# Nanobody recognition of a DUF4440 domain-containing protein

Target, a DUF4440 domain-containing protein from Hyphomicrobiales: MILPRKFLASAGSRPIARRPHLAVMTAALFFAATFWPAGPARAAANDAEARAIFDKFIAAQNAHSANDVKAMLWNSPSTLLFARGIETRGRDAVADRFKAYYEGTWHLEPDMSKFHVAVISNEVMQVLVPIVFTRGLPGKPPQQNTFLISQTYVQDADGWHVASILPVANTELK

Starting binder, a 114-residue nanobody: DVQLQESGGGLVQAGGSLRLSCAASGSFDDFLIIGWWRQAPGKEREFVARILDMVAIKLADSVKGRFTISIDSAENTLALQMNRLKPEDTAVYYCFADDGGQYWGQGTQVTVSS

The predicted pose of the binder on its target:
């Protein structure tokens, strides 16, 4: 059975050289230096980065650019869009589902005043944001619905990518 | 537990028209995919037309320009308008809906005579 790369990265560790008789006092000083909390500037930078990824993804969606959307999706069989009871998995399949939406009316208007970021690791972020979806068949009056959208971003060698898109039912935040 | 019921099938001469309708016990707005499949005797069931997420229409190449799929959300009715019918359109036509579970109607026979 082949494990996901994140599990393999945590499975191996290198032996740590032991220096018990000389490092005790020095280790206490280094311990204090290694556990300082992330400051407000780091949190603001993470928030700004997540907003930039999200804004770019929304712009690609509203331009109906299937190629730009595909380029932003995580290239993994685990990439996920789950909506209306159906999972669509893999970058190509998710991009194809969005490409089909572009045949009709498809427009996304996020409420960025309610944009929330959770930093999971240096390589994983999650966002939560209400989005007004304007959807409709070609030539028909569109409908508007608000969904609370969760997205997960992962970073690899090529940058940040959208790994999952999970709409929650049309729920107003209080 | 969604129930789908087709109507509007029958016998028609080549070049003629039929309109199929499908009623559902639940709202068609709740499904990712709604549409029509057909099965000729001795053949596999094949795609005819579908609506994706109330946004996108797809028709099989064999029926493009002749068939139109539509929905009346107020009446909760899915329709297939079939024009310029050919003998090869002869089949049982099934209404279909998918929300993670797949639901099929009982089917309605369409027979096109030459």
């Amino acid at each position: 059975m082949i494990l996901p790369r994140k599990f393999l990265a945590s499975a191996g560790s290198r032996p740590i050289a032991r220096r018990p008789h000389l490092a005790v006092m020095t280790a206490a000083l280094f311990f204090a230096a290694t556990f300082w909390p992330a400051g407000p500037a780091r949190a603001a930078a993470n928030d700004a980065e997540a907003r930039a990824i999200f804004d770019k993804f929304i712009a690609a969606q509203n331009a109906h650019s299937a190629n730009d959307v595909k380029a932003m999706l995580w290239n993994s069989p685990s990439t996920l869009l789950f909506a209306r009871g159906i999972e669509t998995r893999g970058r190509d399949a998710v991009a194809d589902r969005f490409k089909a939406y572009y045949e009709g009316t498809w427009h996304l208007e996020p409420d960025m005043s309610k944009f929330h970021v959770a930093v999971i690791s240096n390589e994983v972020m999650q966002v939560l944001v209400p989005i007004v979806f304007t959807r409709g068949l070609p030539g028909k009056p569109p409908q508007q619905n608000t969904f609370l959208i969760s997205q997960t971003y992962v970073q690899d060698a090529d940058g940040w990518h959208v790994a999952s898109i999970l709409p929650v039912a049309n729920t107003e935040l209080k | 537990d969604v129930q789908l019921q087709e109507s509007g099938g029958g016998l028609v001469q080549a070049g003629g028209s039929l309109r199929l309708s499908c009623a559902a016990s639940g709202s068609f707005d709740d499904f990712l995919i709604i549409g029509w499949w057909r099965q000729a005797p001795g053949k596999e069931r094949e795609f005819v037309a579908r609506i994706l997420d109330m946004v996108a229409i797809k028709l099989a190449d064999s029926v493009k320009g002749r068939f139109t799929i539509s929905i009346d959300s107020a009446e909760n009715t899915l329709a297939l308008q079939m024009n310029r019918l050919k003998p090869e359109d002869t089949a049982v036509y099934y209404c279909f809906a998918d929300d993670g579970g797949q639901y099929w109607g009982q089917g309605t026979q369409v027979t096109v005579s030459s």

The site on the target included Arg84 and Ile86, a helical face bearing Arg97, Ala100 and Tyr101, and a stretch from Arg135 to Gln143. It thus mixed positive charges with nonpolar patches. All three of the nanobody's binding loops, CDR1, CDR2 and CDR3, touched it. Residues are numbered sequentially along each chain, not by an antibody scheme.

All structures and effects on binding were computed, and none was measured. Each step altered the binder and was compared with the baseline, the best design up to that point.

Step 1. Changing aspartate 29 to tryptophan in CDR1 was predicted to strengthen binding. The aspartate had made a backbone hydrogen bond to target Arg84. The tryptophan instead packed against target Arg135 and Gln143 and hydrogen-bonded to the latter. A broad indole ring can lie along such long polar side chains, which probably explained the gain. This design became the baseline.

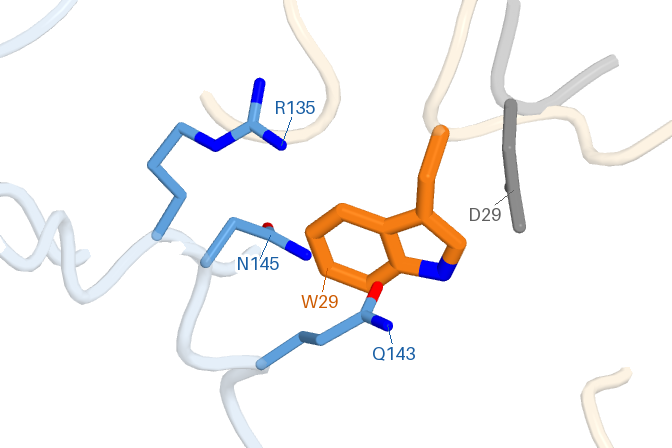
Aspartate 29 to tryptophan, with the old side chain in gray, the new one in orange, and target Arg135, Gln143 and Asn145 in blue. In every panel, a dashed line is a polar contact in that particular model; some don't hold up in repeat predictions, and the text doesn't count them.

Step 2. Four substitutions came together: leucine 32 to valine, aspartate 53 to glycine, aspartate 98 to asparagine and glycine 100 to methionine. Predicted affinity fell sharply, and no reliable binding arrangement emerged. In CDR2, Asp53 had formed salt bridges with target Arg84 and Arg135 and a hydrogen bond with target Tyr101. Losing that carboxylate was a plausible cause, although the other three substitutions could have contributed. The baseline stood.

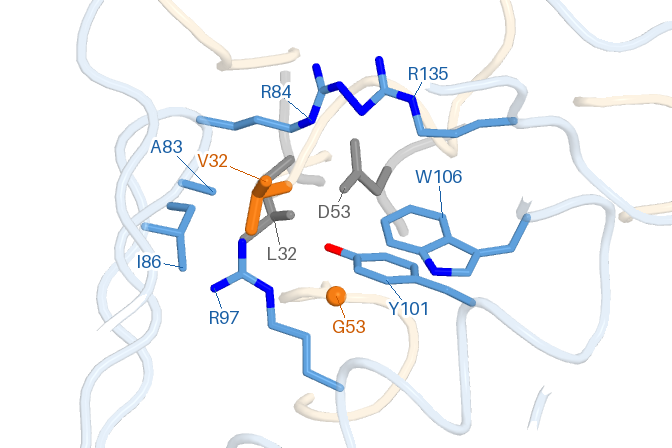
Leucine 32 to valine and aspartate 53 to glycine, near target Arg84, Ile86, Arg97, Tyr101 and Arg135.

Step 3. Leucine 32 to glycine, with aspartate 98 to lysine, gave a predicted gain. Leu32 had rested against target Arg84, Ile86 and Arg97, whereas the glycine made a backbone-to-backbone hydrogen bond with Arg84. Lys98 in CDR3 packed on target Ile86, as the aspartate had. Binder Ile33 now also reached Ile86, Trp29 gained a backbone hydrogen bond to target Arg135, and Asp53 traded its salt bridge with Arg135 for one with Arg97. Removing the leucine may have let CDR1 settle closer, but neither substitution was tested alone here. Both were carried forward.

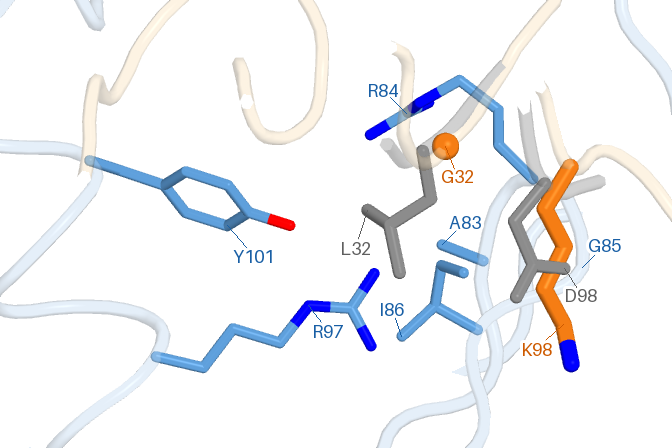
Leucine 32 to glycine and aspartate 98 to lysine, near target Arg84, Gly85, Ile86 and Arg97.

Step 4. With aspartate 53 to threonine and methionine 54 to leucine, the modelled interface deteriorated greatly. Thr53 still hydrogen-bonded to target Tyr101 but, being neutral, formed no salt bridges with target Arg84 or Arg97. Leu54 lacked the methionine's backbone hydrogen bond to target Leu137. The binder shifted position, and Trp29 lost its hold on target Arg135. The pair was discarded.

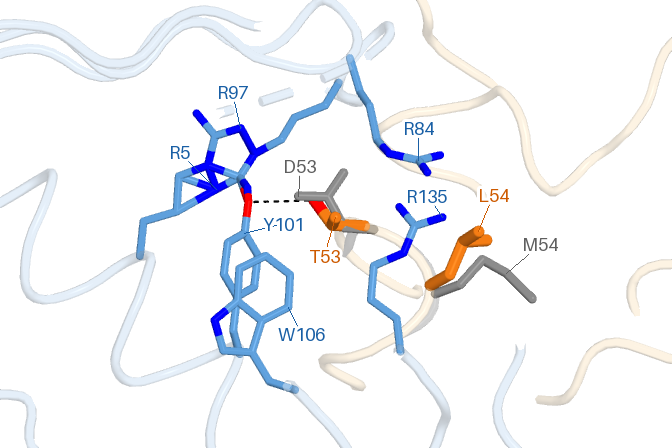
Aspartate 53 to threonine and methionine 54 to leucine, near target Arg84, Arg97, Tyr101 and Arg135.

Step 5. Tryptophan 29 to histidine and phenylalanine 31 to tryptophan were together predicted to weaken binding. The histidine gave up the packing on target Arg135, Gly136 and Gln143, making a backbone hydrogen bond to target Arg84 instead. Residue 31 only grazed Arg84 in either form, so the smaller ring at 29 was the likelier cause. Neither was kept.

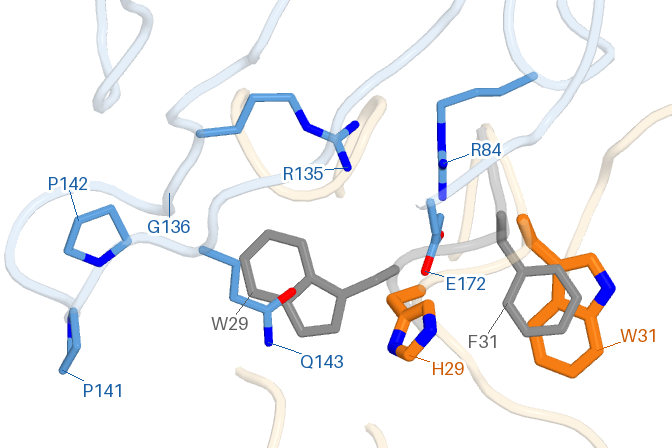
Tryptophan 29 to histidine and phenylalanine 31 to tryptophan, near target Arg84, Arg135, Gly136 and Gln143.

Step 6. Isoleucine 57 to leucine, with aspartate 99 to isoleucine, left predicted affinity essentially unchanged. Leu57 covered target Leu137 as its isomer had. Ile99 lost a backbone hydrogen bond to target Gly85, at no evident net cost. The baseline was retained.

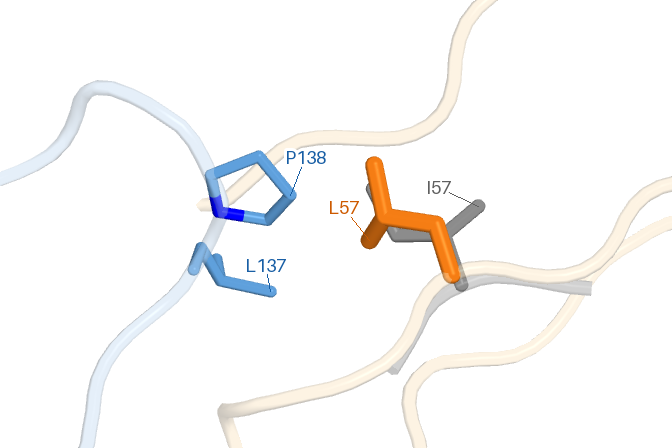
Isoleucine 57 to leucine, beside target Leu137 and Pro138.

Step 7. Aspartate 30 to phenylalanine and valine 55 to asparagine brought a large predicted loss. Residue 30 stayed at the fringe of the interface. Val55 had packed against target Tyr101, Gly104 and Arg135, and the asparagine kept only Tyr101 while adding a hydrogen bond to the backbone of target Thr105. Binder Trp29 and Asp53 both lost their backbone bonds to Arg135. An amide may have been a poor replacement for nonpolar packing, and the pair was dropped.

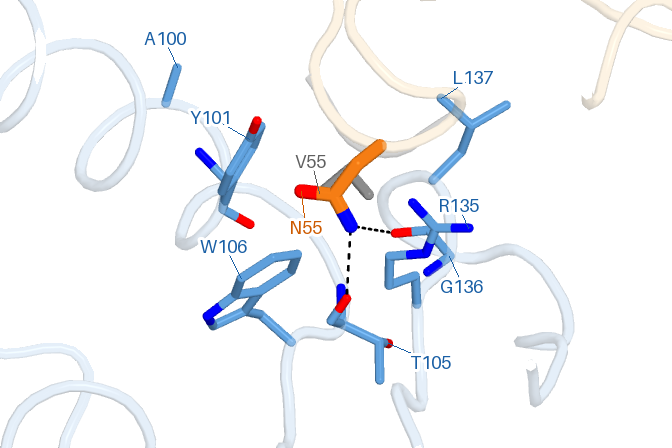
Valine 55 to asparagine, among target Tyr101, Thr105, Trp106 and Arg135.

Step 8. Changing glycine 101 to serine made no appreciable difference to predicted binding. This CDR3 position had no persistent contact with the target before or after, and the baseline stayed as it was.

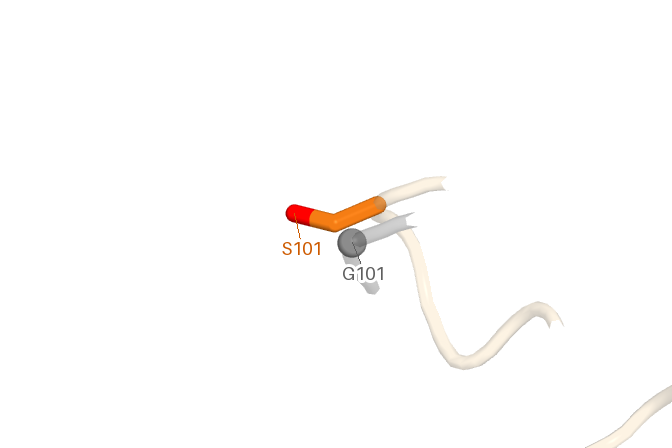
Glycine 101 to serine, with no target residue close enough to be drawn.

Step 9. Aspartate 53 to leucine was predicted to weaken binding severely. The leucine packed against target Arg84, Tyr101, Trp106 and Arg135, but gave up both salt bridges and the hydrogen bond to Tyr101. Binder Asp30 picked up a salt bridge and a backbone hydrogen bond to Arg84, evidently without making up the deficit. Since the two side chains are similar in shape, this lone substitution suggested that the arginine-lined site needed the carboxylate. Asp53 was retained.

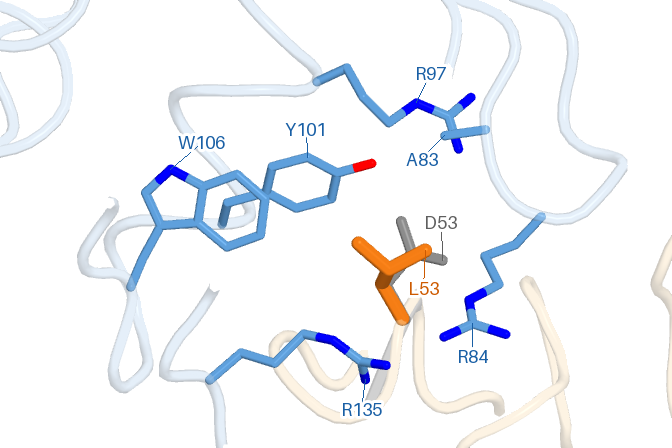
Aspartate 53 to leucine, among target Arg84, Arg97, Tyr101, Trp106 and Arg135.

Step 10. The substitutions were valine 55 to glutamine, isoleucine 57 to valine, lysine 98 to serine and aspartate 99 to glutamine. Predicted affinity dropped steeply. Gln55 hydrogen-bonded to the target backbone at Tyr101, Thr105 and Gly136. However, the shorter Val57 and Ser98 hardly reached target Leu137 and Ile86, respectively, and Gln99 lost the bond to target Gly85. The new polar contacts apparently did not repay these losses, though no single cause could be assigned. None was kept.

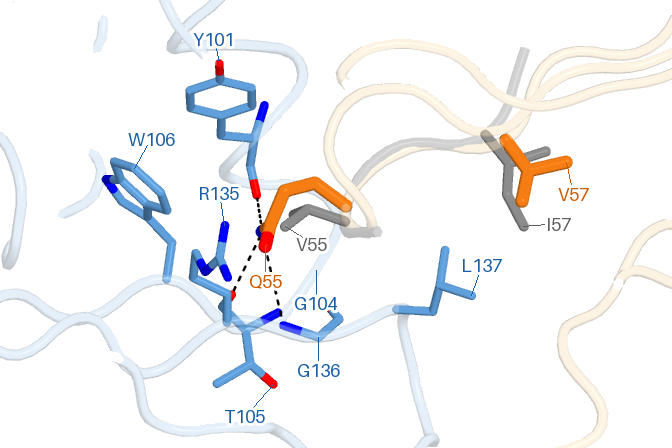
Valine 55 to glutamine and isoleucine 57 to valine, near target Tyr101, Thr105, Gly136 and Leu137.

Step 11. A large predicted loss followed tryptophan 29 to serine, glycine 32 to leucine, alanine 56 to glycine and lysine 98 to arginine. Ser29 lacked the ring's packing, Leu32 replaced the backbone bond to target Arg84 with side-chain contacts, and Gly56 scarcely met target Ala100. Arg98 still lay on target Ile86. Asp53 switched its salt bridge from target Arg97 back to Arg135, so much of the arrangement from steps 1 and 3 was undone. The baseline held.

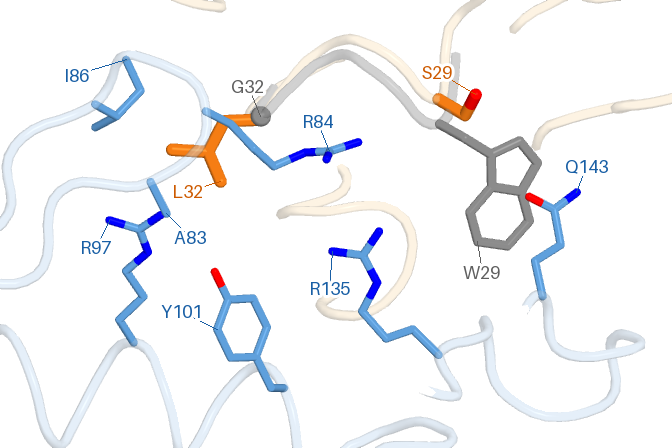
Tryptophan 29 to serine and glycine 32 to leucine, near target Arg84, Ile86, Arg97, Arg135 and Gln143.

Step 12. The modelled interface deteriorated with tryptophan 29 to glutamate and lysine 98 to aspartate. Glu29 made a backbone hydrogen bond to target Arg84 but no salt bridge, and Asp98 still packed on target Ile86. Binder Gly100 gained a backbone bond to target Gly85, while Asp53 and Met54 lost theirs to target Arg135 and Leu137. Extra negative charge did not seem useful in itself, even near arginines, and the pair was set aside.

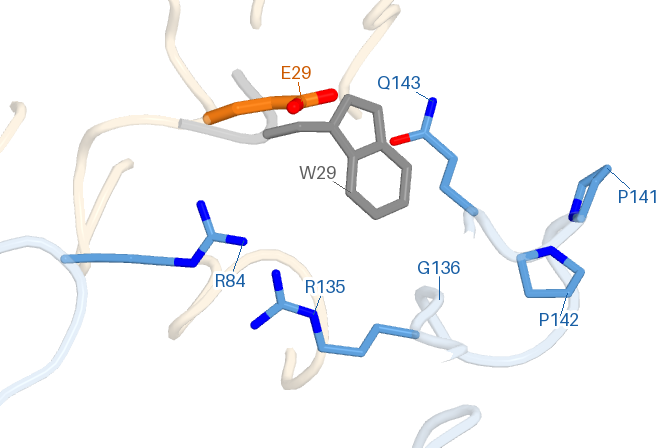
Tryptophan 29 to glutamate, near target Arg84, Arg135, Gly136 and Gln143.

Step 13. Predicted affinity fell with isoleucine 33 to asparagine and aspartate 53 to glutamate. Asn33 still touched target Ile86, though with a polar group. Glu53 preserved the salt bridge to target Arg97 and the hydrogen bond to target Tyr101, but not the salt bridge to Arg84. Its extra methylene may have misplaced the charge, although the asparagine could also have been responsible. Neither was adopted.

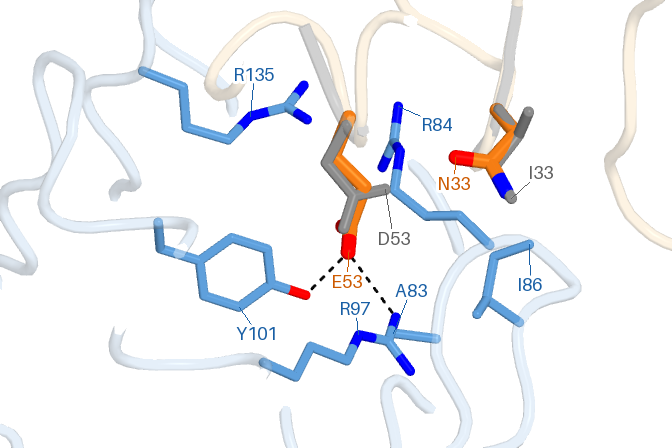
Aspartate 53 to glutamate and isoleucine 33 to asparagine, near target Arg84, Ile86, Arg97 and Tyr101.

Step 14. Phenylalanine 31 to leucine, valine 55 to isoleucine, aspartate 99 to threonine and glycine 101 to serine were combined, and the modelled interface improved. Ile55 kept the valine's contacts and also reached target Trp106. Thr99 hydrogen-bonded to the backbone of target Arg84, while binder Gly100 took over the backbone bond to target Gly85. Leu31 remained peripheral and Ser101 made no lasting contact. Fuller packing at 55 and the new CDR3 bonds were plausible but inseparable contributors. All four entered the baseline.

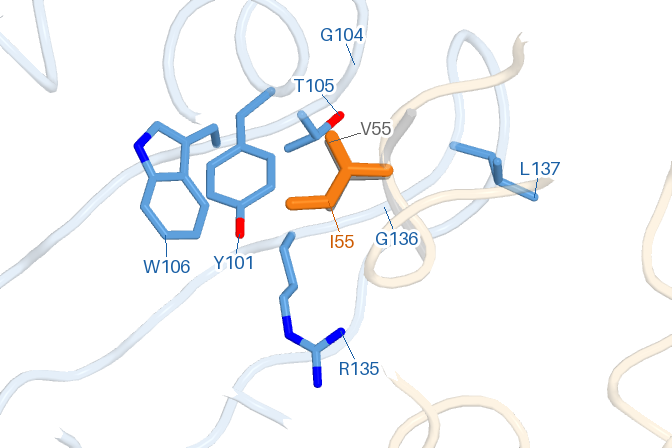
Valine 55 to isoleucine, among target Tyr101, Gly104, Trp106 and Arg135.

Step 15. Tryptophan 29 to serine, leucine 31 to phenylalanine, isoleucine 55 to valine and threonine 99 to aspartate were predicted to weaken binding greatly. Ser29 only brushed the target, Val55 no longer reached target Trp106, and the CDR3 bonds to target Arg84 and Gly85 disappeared. Three of these substitutions merely restored the previous baseline's residues, so the size of the loss pointed to the missing tryptophan as well. The baseline was unchanged.

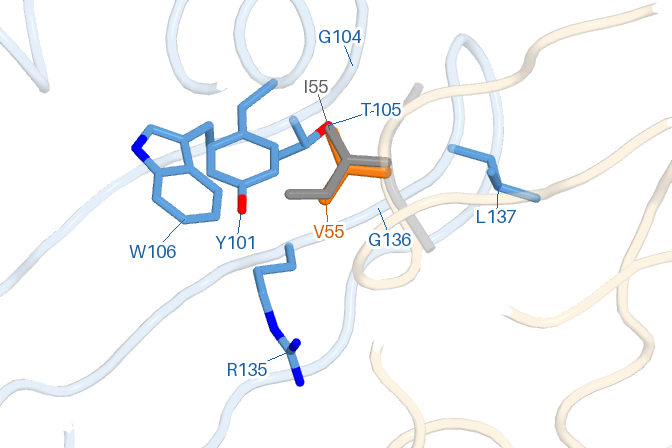
Isoleucine 55 to valine, among target Tyr101, Gly104, Trp106 and Arg135.

Step 16. Changing leucine 52 to glutamine in CDR2 caused a steep fall in predicted affinity. The leucine had packed on target Tyr101, whereas the glutamine lost that contact and only skimmed target Arg97. Trp29 also lost its backbone bond to target Arg135 and its packing on Gly136. A nonpolar contact with the tyrosine may therefore have helped seat the whole binder. Leu52 stayed.

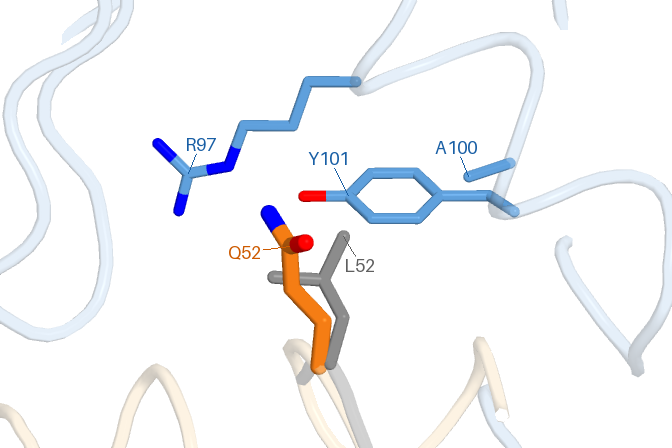
Leucine 52 to glutamine, beside target Arg97, Ala100 and Tyr101.

Step 17. Leucine 52 to tryptophan produced a large predicted loss, with no dependable model of the complex. There were no new contacts to interpret, but the indole was possibly too bulky for the space beside target Tyr101. Together with step 16, this suggested that both size and nonpolar character mattered. The leucine was kept.

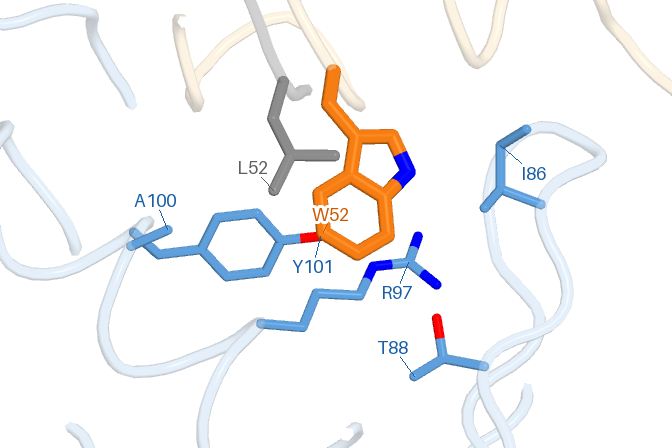
Leucine 52 to tryptophan, near target Ile86, Arg97, Ala100 and Tyr101.

Step 18. With glycine 32 to leucine, predicted affinity fell sharply, and the binder could not be placed with confidence. The glycine had bonded backbone to backbone with target Arg84, a close approach that a side chain might obstruct. Leucine had been accommodated here in earlier designs, so its cost probably depended on the surrounding residues. Gly32 was retained.

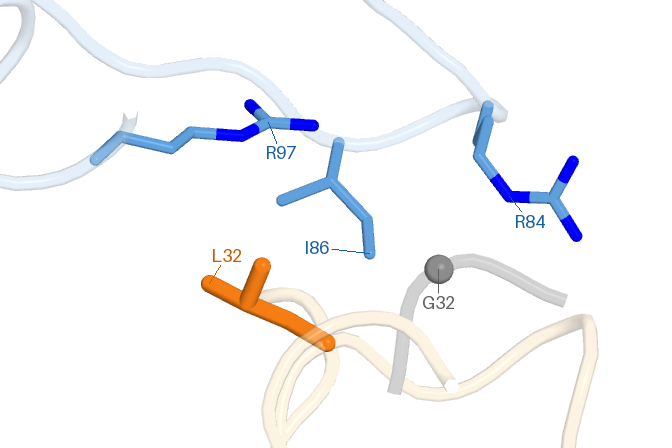
Glycine 32 to leucine, beside target Arg84, Ile86 and Arg97.

The best design overall came from step 14 and carried the substitutions of steps 1, 3 and 14. Its interface was modelled with confidence, and it was predicted to bind far better than the starting nanobody.

Final binder: DVQLQESGGGLVQAGGSLRLSCAASGSFWDLGIIGWWRQAPGKEREFVARILDMIAIKLADSVKGRFTISIDSAENTLALQMNRLKPEDTAVYYCFAKTGSQYWGQGTQVTVSS

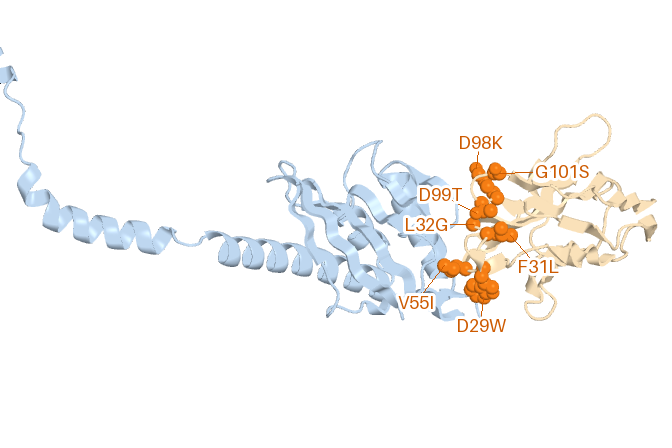
The whole final complex, with the target in pale blue, the binder in pale orange, and side chains that differ from the start as orange spheres.

For this target, the predictions favored an aspartate at binder position 53, bridging target Arg84 and Arg97 and hydrogen-bonding to Tyr101. They also favored tryptophan at 29 against target Arg135, Gly136 and Gln143, a medium-sized nonpolar leucine at 52 against target Tyr101, and glycine at 32 beside the backbone of target Arg84. Each of these four preferences was supported by a single substitution.

Evidence from combined substitutions favored a branched nonpolar side chain at 55, with isoleucine reaching target Trp106, and either isoleucine or leucine at 57 over target Leu137. In the best model, binder Ile33 and Lys98 covered target Ile86, while Met54, Thr99 and Gly100 bonded to the target's backbone.

The predictions argued against removing the charge at 53, shrinking residue 29, placing a polar or very bulky side chain at 52, or restoring leucine at 32. Designs with an amide at 55 also scored poorly, despite their new hydrogen bonds.